# Side-chain swaps in an antibody Fv modelled against an enhancer of rudimentary-like protein

Target, the enhancer of rudimentary-like protein from Diptera: MSHTILLVQPGACPQSRTFCDYESLNECMEGVCKSYEDHLKKLYPNKRTIKYEIGQLFDFIDTMRDICCLVYQKTTRTYAPFNKKWIKDKLYVMLRSAS

Starting antibody Fv: VH: EVQLVESGGGLVQPGGSLRLSCAASGFTVSNYYMNWVRQAPGKGLEWVGEIKNEPEGGTTHYAESVKGRFTISRDDSKNSLYLQMNSLKTEDTAVYYCARLNIFPPISPIDVVVESPWGQGTTVTVSS VL: DIVMTQTPLSLSVTPGQPASISCKSSQSLVNSKGRTFLNWVLQKPGQSPQRLIYEASTRASGVPDRFSGSGSGTDFTLKISRVEAEDVGVYYCMQDYSLITFGQGTKLEIK

The two are predicted to dock like this:
Amino acid sequence: MSHTILLVQPGACPQSRTFCDYESLNECMEGVCKSYEDHLKKLYPNKRTIKYEIGQLFDFIDTMRDICCLVYQKTTRTYAPFNKKWIKDKLYVMLRSAS
Amino acid sequence: EVQLVESGGGLVQPGGSLRLSCAASGFTVSNYYMNWVRQAPGKGLEWVGEIKNEPEGGTTHYAESVKGRFTISRDDSKNSLYLQMNSLKTEDTAVYYCARLNIFPPISPIDVVVESPWGQGTTVTVSS
Amino acid sequence: DIVMTQTPLSLSVTPGQPASISCKSSQSLVNSKGRTFLNWVLQKPGQSPQRLIYEASTRASGVPDRFSGSGSGTDFTLKISRVEAEDVGVYYCMQDYSLITFGQGTKLEIK
């Protein structure tokens, strides 16, 4: 398991920067999906179910000014930074293997 | 609002070349598989080819009837899809559509309304 | 290539009556996770195609509930419980299991 820190700037204002930490990369990727799902619940509060596809999740990620994650590396005892493209690639593998 | 707009159709002689464009708005084209589909006059829909999304490397596949003559490409800076058509034949005469056809639904129990945009089409006529 | 075969190729229906269109694929459209890669597409006169049904039975956005899809494996059916004048056009089944293939189309007319 690799402790993972997700860093997000949703809009242009630097004060909008936030972070979440997770016990593993997989939990971080699930957290990104949950973030989009919470956004959809706010958009459609009266709907019990709302379908989305992987491309729509990626479009949501693209609306953020910035997103990256820091993944703990046991071999170096440091955090390695990974960008939006890398996050999308990991999400894609996870979501496609489960569908 | 999700929209696709094709352009670049016209009259061309057999053996000629033509480049079609498809401008996308309301979504990022590289996040999705994109397809070209054509319809000859009075005929049904015929798939022409695909370009896969960026996580799958933007790889392309084509129908046998166009393989080697047609090339699909994507320009992410313009959010646009292209169809380069070379060595055109009279049987390539058709209305050409770009479309988002492949659906990759989520793992989550949360569903959102799936959109499947098609453009309005652009007409290619190949005649001597 | 996966071949998609529709029957009938033409259908003439009195308004308010049901309609049924069959589509058969040359191989199963179900993957190892149980998803079915069968779609129904309608092209109204003078318009671009539009998706009606995906995953064999799920209606696309804005599609009236008089449209329903069923079937699994290789045999699929689109039903319209009560045909209306705006339903005229050509109906295609489409697979997205391996690349994309369309059926021949079924022309629906009002008599």
């Amino acid at each position: 398991m690799s402790h993972t820190i997700l860093l997000v700037q949703p809009g242009a204002c630097p004060q909008s920067r936030t972070f979440c930490d997770y016990e593993s990369l997989n939990e971080c990727m699930e957290g990104v999906c949950k973030s989009y799902e919470d956004h959809l619940k706010k958009l459609y509060p009266n709907k019990r179910t709302i379908k989305y596809e992987i491309g729509q999740l990626f479009d949501f990620i693209d609306t953020m000014r910035d997103i990256c994650c820091l993944v703990y590396q046991k071999t170096t005892r440091t955090y390695a930074p990974f960008n939006k493209k890398w996050i999308k690639d990991k999400l894609y593998v996870m979501l496609r293997s489960a569908s | 609002e999700v929209q696709l707009v094709e352009s670049g159709g016209g009259l061309v002689q057999p053996g000629g070349s033509l480049r079609l464009s498809c401008a996308a708005s309301g979504f990022t084209v590289s996040n999705y598989y994109m397809n070209w589909v054509r319809q000859a006059p009075g005929k049904g829909l015929e798939w022409v080819g695909e370009i896969k999304n960026e996580p799958e490397g933007g790889t392309t596949h084509y129908a046998e009837s166009v393989k080697g003559r047609f090339t699909i490409s994507r320009d992410d800076s313009k959010n646009s899809l292209y169809l380069q058509m070379n060595s055109l034949k009279t049987e390539d005469t058709a209305v050409y559509y770009c479309a988002r056809l492949n659906i990759f639904p989520p793992i989550s129990p949360i569903d959102v309304v799936v959109e499947s945009p098609w453009g309005q089409g652009t007409t290619v006529t190949v005649s001597s | 290539d996966i071949v998609m075969t529709q029957t009938p190729l033409s259908l003439s229906v009195t308004p308010g009556q049901p309609a049924s269109i069959s589509c058969k694929s040359s191989q199963s459209l179900v993957n190892s996770k149980g998803r079915t890669f069968l779609n129904w597409v309608l092209q109204k006169p003078g318009q671009s195609p539009q998706r009606l049904i995906y995953e064999a039975s799920t209606r696309a956005s804005g599609v009236p509930d008089r449209f329903s899809g069923s079937g699994s494996g290789t045999d699929f059916t689109l039903k319209i419980s009560r045909v209306e004048a705006e339903d005229v056009g050509v109906y295609y089944c489409m697979q997205d299991y391996s690349l994309i293939t369309f059926g021949q189309g079924t022309k629906l007319e009002i008599k």

Residues were numbered sequentially along each chain, without an antibody numbering scheme. All structures and binding outcomes here were computed, and none was measured.

The target site combined a loop region (Y44 to E53), a helical stretch (I54 to D62) and the C-terminal helix (K85 to A98), followed by S99. It offered acidic groups at E53, D59 and D62, basic ones at K85, K88 and R96, and aromatic surface at F58 and Y92.

In the starting model, heavy-chain CDR-H1 lay against the helix bearing target D59, CDR-H2 gathered around target Y92, and the long CDR-H3 reached both the loop and the C-terminal helix. Light-chain N31 and K33 met target S99. Each mutant was compared with the parent sequence, meaning the best design at that point.

## Across the heavy-chain loops

For the heavy-chain Y32Q mutant, predicted binding deteriorated sharply. The CDR-H1 tyrosine had rested against target E53, G55 and D59, hydrogen bonding to D59 and to the backbone of G55 and Q56. With glutamine, the complex could not be placed reliably. A flexible amide probably could not replace a ring that both covered the helix and held a polar group in position.

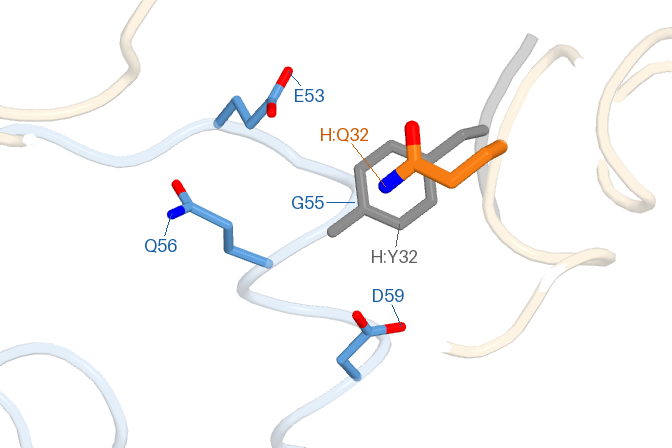
Heavy-chain Y32Q, with the old side chain in gray, the new one in orange, and target E53, G55, Q56 and D59 in blue. Dashes in these pictures mark polar contacts in a single prediction; the text follows the consensus of the predictions, so the two can differ.

The computed affinity of the heavy-chain I107E mutant came out ahead of the parent sequence. In CDR-H3, isoleucine had leaned on target L95, whereas glutamate lay against target A98. Heavy-chain P105 and P106 also gained packing on target K51 and E53, respectively. No salt bridge appeared, so the benefit may have come from a resettling of the loop. I107E was carried forward.

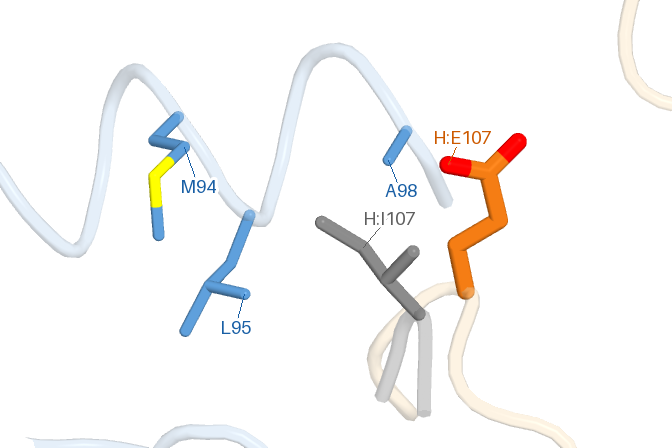
Heavy-chain I107E beside target M94, L95 and A98.

Introduced into CDR-H2, heavy-chain P55Y left the modelled affinity about the same. Proline had touched target Y92, and tyrosine extended this packing to target F58, K88 and D89, with a hydrogen bond to K88. There was room for a large ring, but its added contacts may have been offset by the loss of proline's rigidity. The swap was not kept.

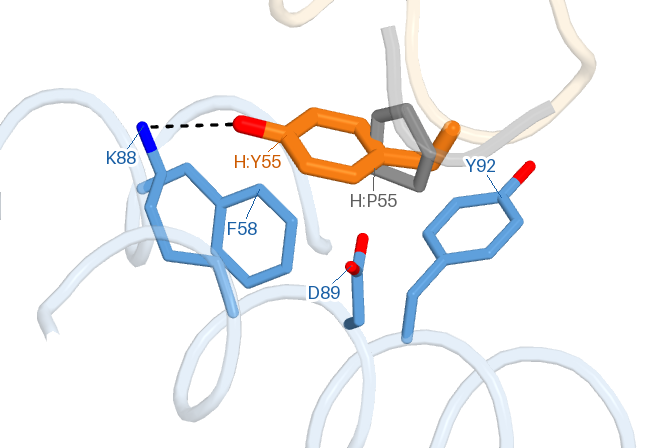
Heavy-chain P55Y with target F58, K88, D89 and Y92.

In the heavy-chain V113N mutant, predicted recognition of the target was far poorer. This CDR-H3 valine had only grazed target K47, K51 and Q56, yet the mutant had no dependable bound arrangement. Such faint contacts did not explain the loss. A branched, nonpolar side chain may have been needed to shape the loop.

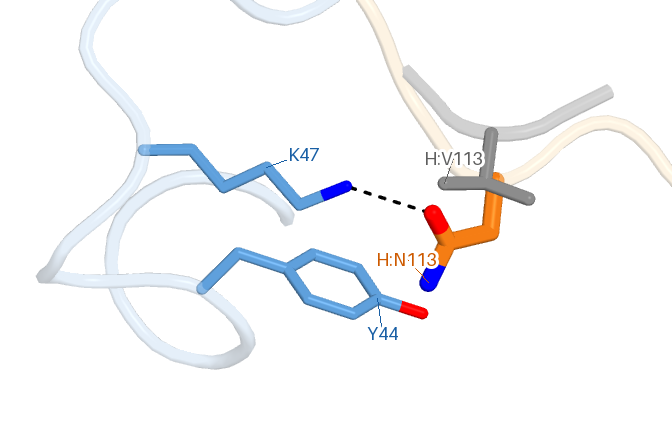
Heavy-chain V113N near target Y44 and K47.

## CDR-H2, CDR-H1 and the target helices

Were the binder to take on heavy-chain N53V, the expected result would be essentially no change in binding. Asparagine had packed against target Y92 and hydrogen bonded to it. Valine kept only the packing, and heavy-chain F104 lost its packing on target I54. A compact nonpolar group apparently served about as well without the hydrogen bond. The parent sequence retained N53.

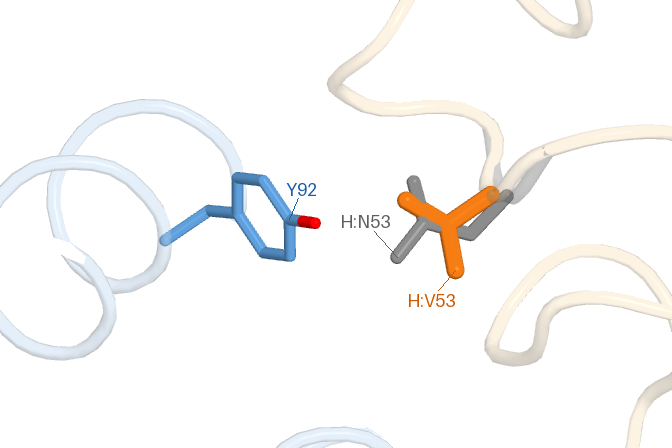
Heavy-chain N53V next to target Y92.

For the heavy-chain E54Q mutant, binding was predicted to persist roughly unchanged. Both side chains lay against target K85, although heavy-chain P105 lost contact with target K51 in the mutant. The negative charge seemed dispensable in this background when side-chain length was preserved. E54 stayed.

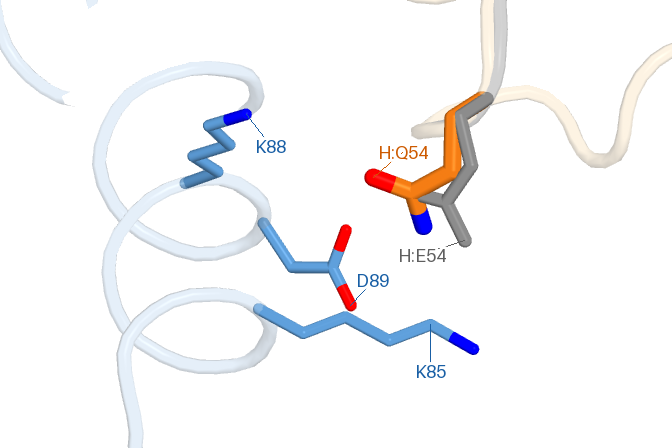
Heavy-chain E54Q with target K85, K88 and D89.

Set against the parent sequence, the heavy-chain E56I mutant came out far behind in computed affinity. Glutamate had formed a salt bridge with target R96 while packing against and hydrogen bonding to target Y92. The mutant yielded no trustworthy model of the complex. Isoleucine could supply neither polar interaction, which suggested that the carboxylate helped anchor CDR-H2.

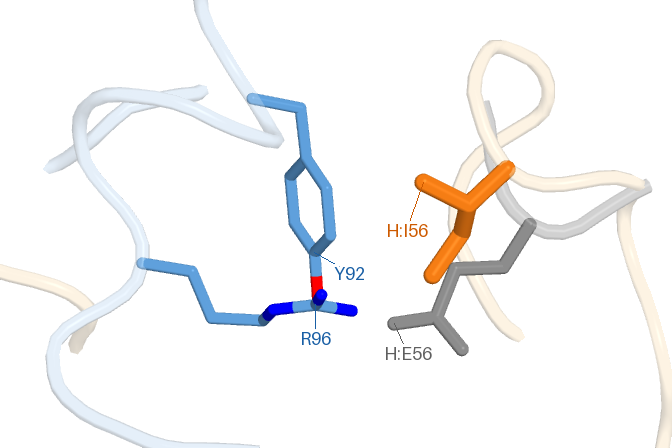
Heavy-chain E56I beside target Y92 and R96.

Placed in the binder, heavy-chain N53W compromised the predicted affinity. Tryptophan kept the packing on target Y92 and reached target I54, but gave up the hydrogen bond. Heavy-chain I103 gained contact with target E53, while heavy-chain Y32, F104 and P105 lost packing on target E53, I54 and K51, respectively. Since valine had shed the same hydrogen bond without penalty, bulk that disturbed neighbouring loops was the likelier cause.

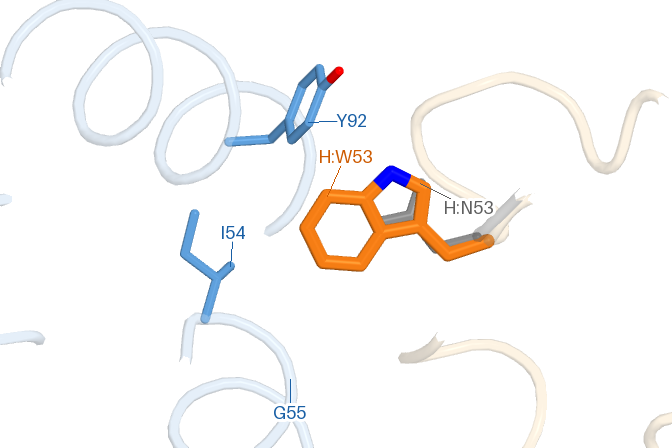
Heavy-chain N53W with target I54, G55 and Y92.

In the heavy-chain Y32H mutant, modelled recognition was poorer. Histidine preserved the packing and hydrogen bonds at target G55 and D59. It exchanged packing on target E53 for a hydrogen bond and no longer bonded to the backbone of target Q56. The loss was milder than with glutamine, consistent with a ring doing part of the job and tyrosine's longer reach doing the rest.

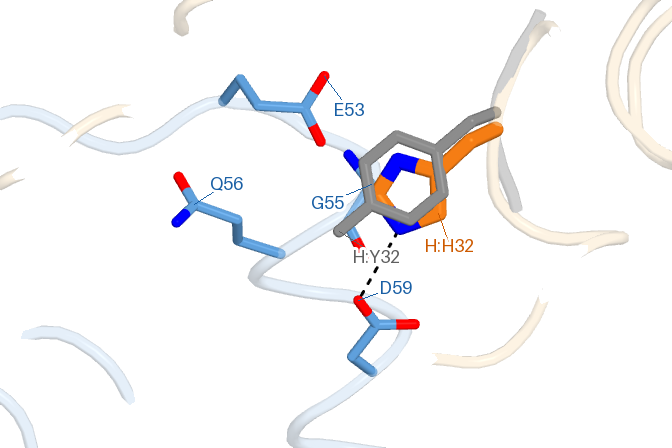
Heavy-chain Y32H among target E53, G55, Q56 and D59.

## CDR-H3 between the target loop and C-terminus

Giving the binder heavy-chain P105D resulted in a predicted loss of binding. Aspartate kept proline's packing on target K51 and added a salt bridge to it, while light-chain K33 lost a hydrogen bond to the backbone of target S97. The new ion pair may not have repaid the cost of stripping water from a carboxylate, particularly near acidic target E53.

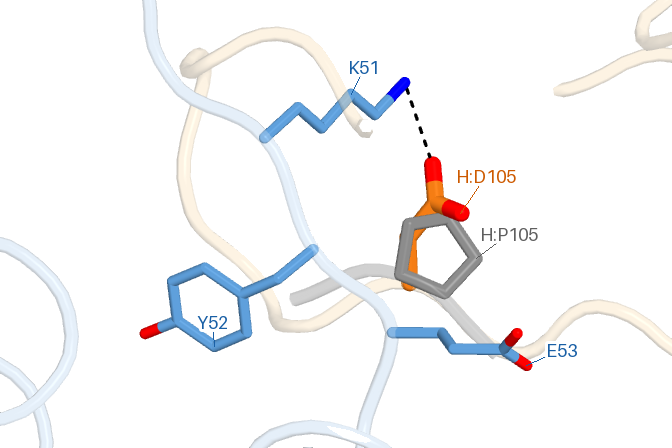
Heavy-chain P105D near target K51, Y52 and E53.

For the heavy-chain P105A mutant, computed binding improved. Alanine still rested on target K51, and heavy-chain I103 replaced heavy-chain Y32 and P106 in packing against target E53. The bond from light-chain K33 to target S97 vanished here too, so its loss alone was unlikely to explain the aspartate result. A small, neutral residue probably relieved proline's backbone constraint without the cost of a charge. P105A joined I107E in the parent sequence.

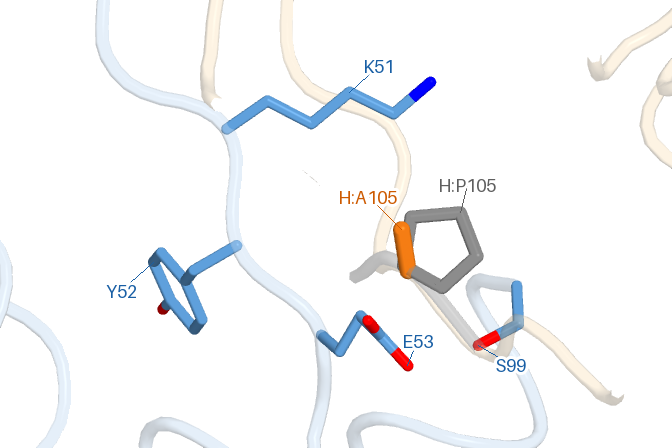
Heavy-chain P105A with target K51, Y52, E53 and S99.

The predicted affinity of the heavy-chain S108G mutant came out ahead of that updated parent sequence. Serine had only brushed target I50 and K51, and glycine merely skimmed K51, so direct contacts did not account for the gain. Glycine may have let the loop turn with less strain. S108G was carried forward as well.

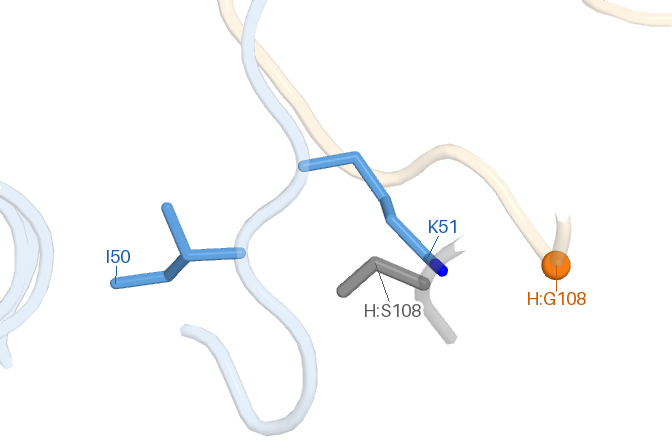
Heavy-chain S108G near target I50 and K51.

Introduced into CDR-H3, heavy-chain F104Y gave a lower modelled affinity. Both residues packed against target I54 and R96 and made a main-chain hydrogen bond with I54. Elsewhere, heavy-chain N53 lost its hydrogen bond to target Y92, and heavy-chain I103 left target E53. The added hydroxyl seemed to be accommodated at the expense of the surrounding fit.

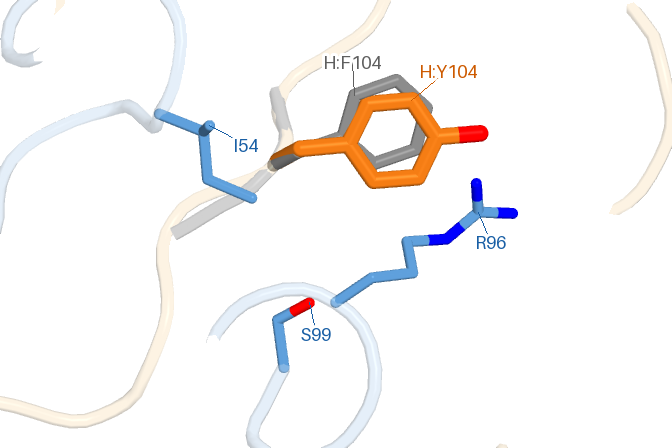
Heavy-chain F104Y with target I54, R96 and S99.

In the heavy-chain V112T mutant, recognition was predicted to be much poorer. Valine had packed against target I50, K51 and Y52 in the starting design, but in the parent sequence it made only glancing contact with K51. No convincing complex emerged with threonine, which that contact could hardly explain. Because the two side chains are similar in shape, the result pointed to a need for nonpolar character, perhaps within the loop itself.

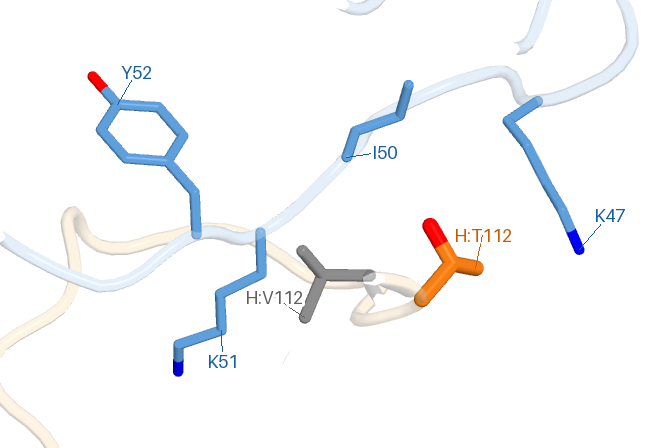
Heavy-chain V112T beside target K47, I50, K51 and Y52.

## Around the target's C-terminal helix

Were the binder to carry heavy-chain N53H, the expected result would be weaker binding. Histidine lay against target Y92 without asparagine's hydrogen bond. Target R96 also lost both its salt bridge to heavy-chain E56 and its packing with heavy-chain F104. Taken with valine and tryptophan, this suggested that position 53 tolerated compact side chains, whereas rings unsettled their neighbours.

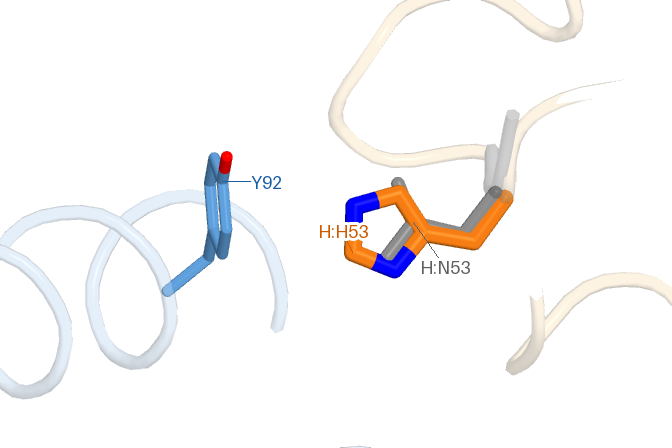
Heavy-chain N53H next to target Y92.

For the heavy-chain A105P mutant, a return to the original residue, predicted binding deteriorated greatly. In the parent sequence, the alanine backbone hydrogen bonded to target S99, whereas proline scarcely reached target Y52. Heavy-chain R100 lost its salt bridge to target E53, heavy-chain I103 its packing on the same residue, and heavy-chain E107 its main-chain bond with target A98. New packing of heavy-chain I110 on target T49 and I50 did not compensate. Proline, rigid and lacking an amide hydrogen, probably conflicted with the loop shape adopted once heavy-chain G108 was present.

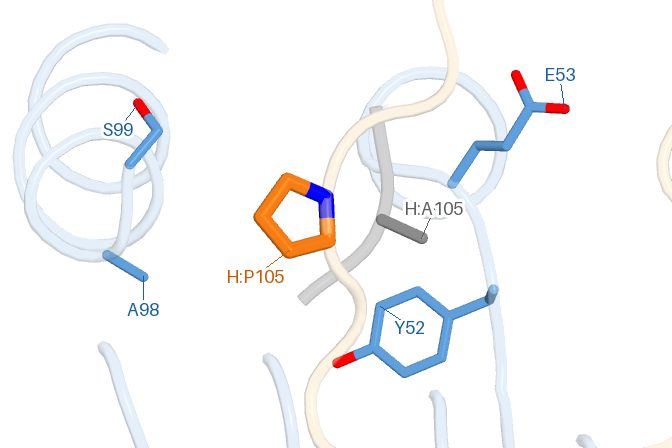
Heavy-chain A105P with target Y52, E53, A98 and S99.

The computed affinity of the heavy-chain E54D mutant fell far behind the parent sequence. Glutamate by then formed a salt bridge with target K85, despite lying near the like charge of target D89. Aspartate sat against target Y92 instead. Heavy-chain P55 gained contact with target D89, but heavy-chain N53 and E56 lost their hydrogen bonds to target Y92, and E56 also lost its packing there. Since glutamine had been tolerated in an earlier background, reach appeared to matter more than charge.

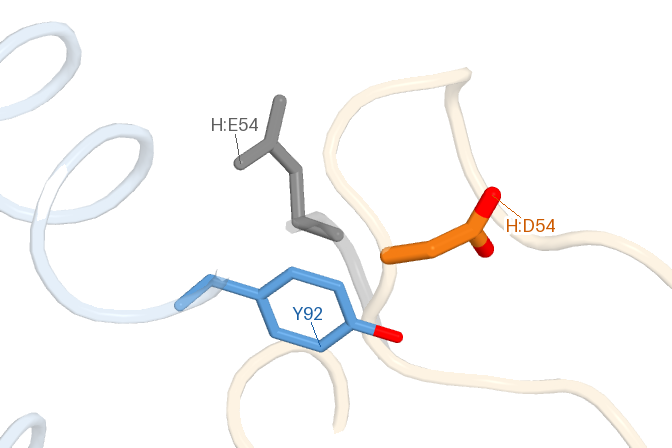
Heavy-chain E54D near target Y92, with the old binder superimposed on the new pose.

Introduced into CDR-H1, heavy-chain Y33N reduced the predicted affinity. Tyrosine had only lightly touched target Y92 and R96. Asparagine made no consistent target contact, and heavy-chain N53 lost its hydrogen bond to target Y92. That bond had seemed expendable in N53V, so the ring may have had a wider role in supporting adjacent loops.

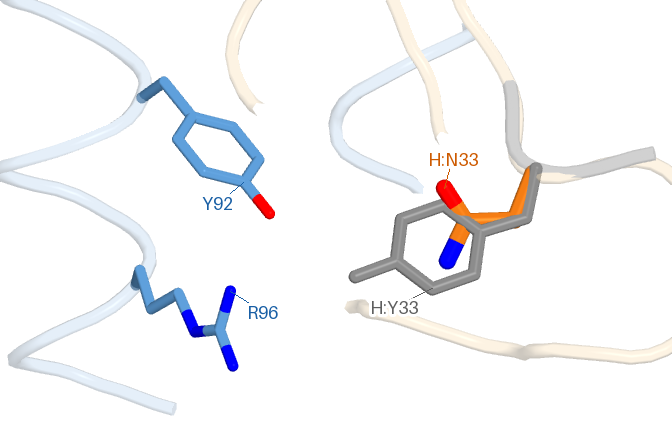
Heavy-chain Y33N near target Y92 and R96.

## The whole interface

The best design combined heavy-chain I107E, P105A and S108G, all in CDR-H3. Its predicted binding was far better than that of the starting Fv, and its interface was modelled with confidence.

Final sequence: VH: EVQLVESGGGLVQPGGSLRLSCAASGFTVSNYYMNWVRQAPGKGLEWVGEIKNEPEGGTTHYAESVKGRFTISRDDSKNSLYLQMNSLKTEDTAVYYCARLNIFAPEGPIDVVVESPWGQGTTVTVSS VL: DIVMTQTPLSLSVTPGQPASISCKSSQSLVNSKGRTFLNWVLQKPGQSPQRLIYEASTRASGVPDRFSGSGSGTDFTLKISRVEAEDVGVYYCMQDYSLITFGQGTKLEIK

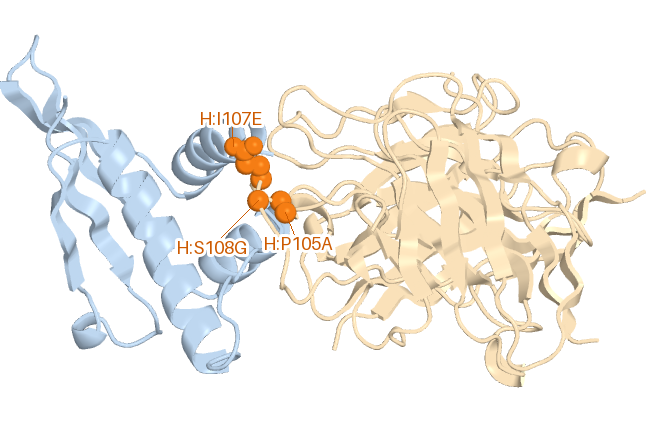
The final complex, with the target in pale blue, the binder in pale orange and the side chains that differ from the start as orange spheres.

On the helix bearing target D59, the predictions favored tyrosine at heavy-chain 32, supported by hydrogen bonds from the untested heavy-chain T28 and N31. Around target K85, Y92 and R96, they favored glutamate at heavy-chain 56, a compact asparagine or valine at 53, the length of glutamate or glutamine at 54, and tyrosine at 33. Heavy-chain 55 accepted either proline or tyrosine.

In CDR-H3, the predictions favored phenylalanine at heavy-chain 104 against target I54 and R96, with alanine at 105, glutamate at 107 and glycine at 108. That loop used its backbone to hydrogen bond with target I54, A98 and S99, while heavy-chain R100 paired with target E53.

The models argued against rings at heavy-chain 53, a shortened acid at 54, isoleucine at 56, an added hydroxyl at 104, and proline or aspartate at 105. They also disfavored smaller polar replacements for heavy-chain Y32 and Y33, and polar replacements for heavy-chain V112 and V113, even where the original residue made little contact with the target.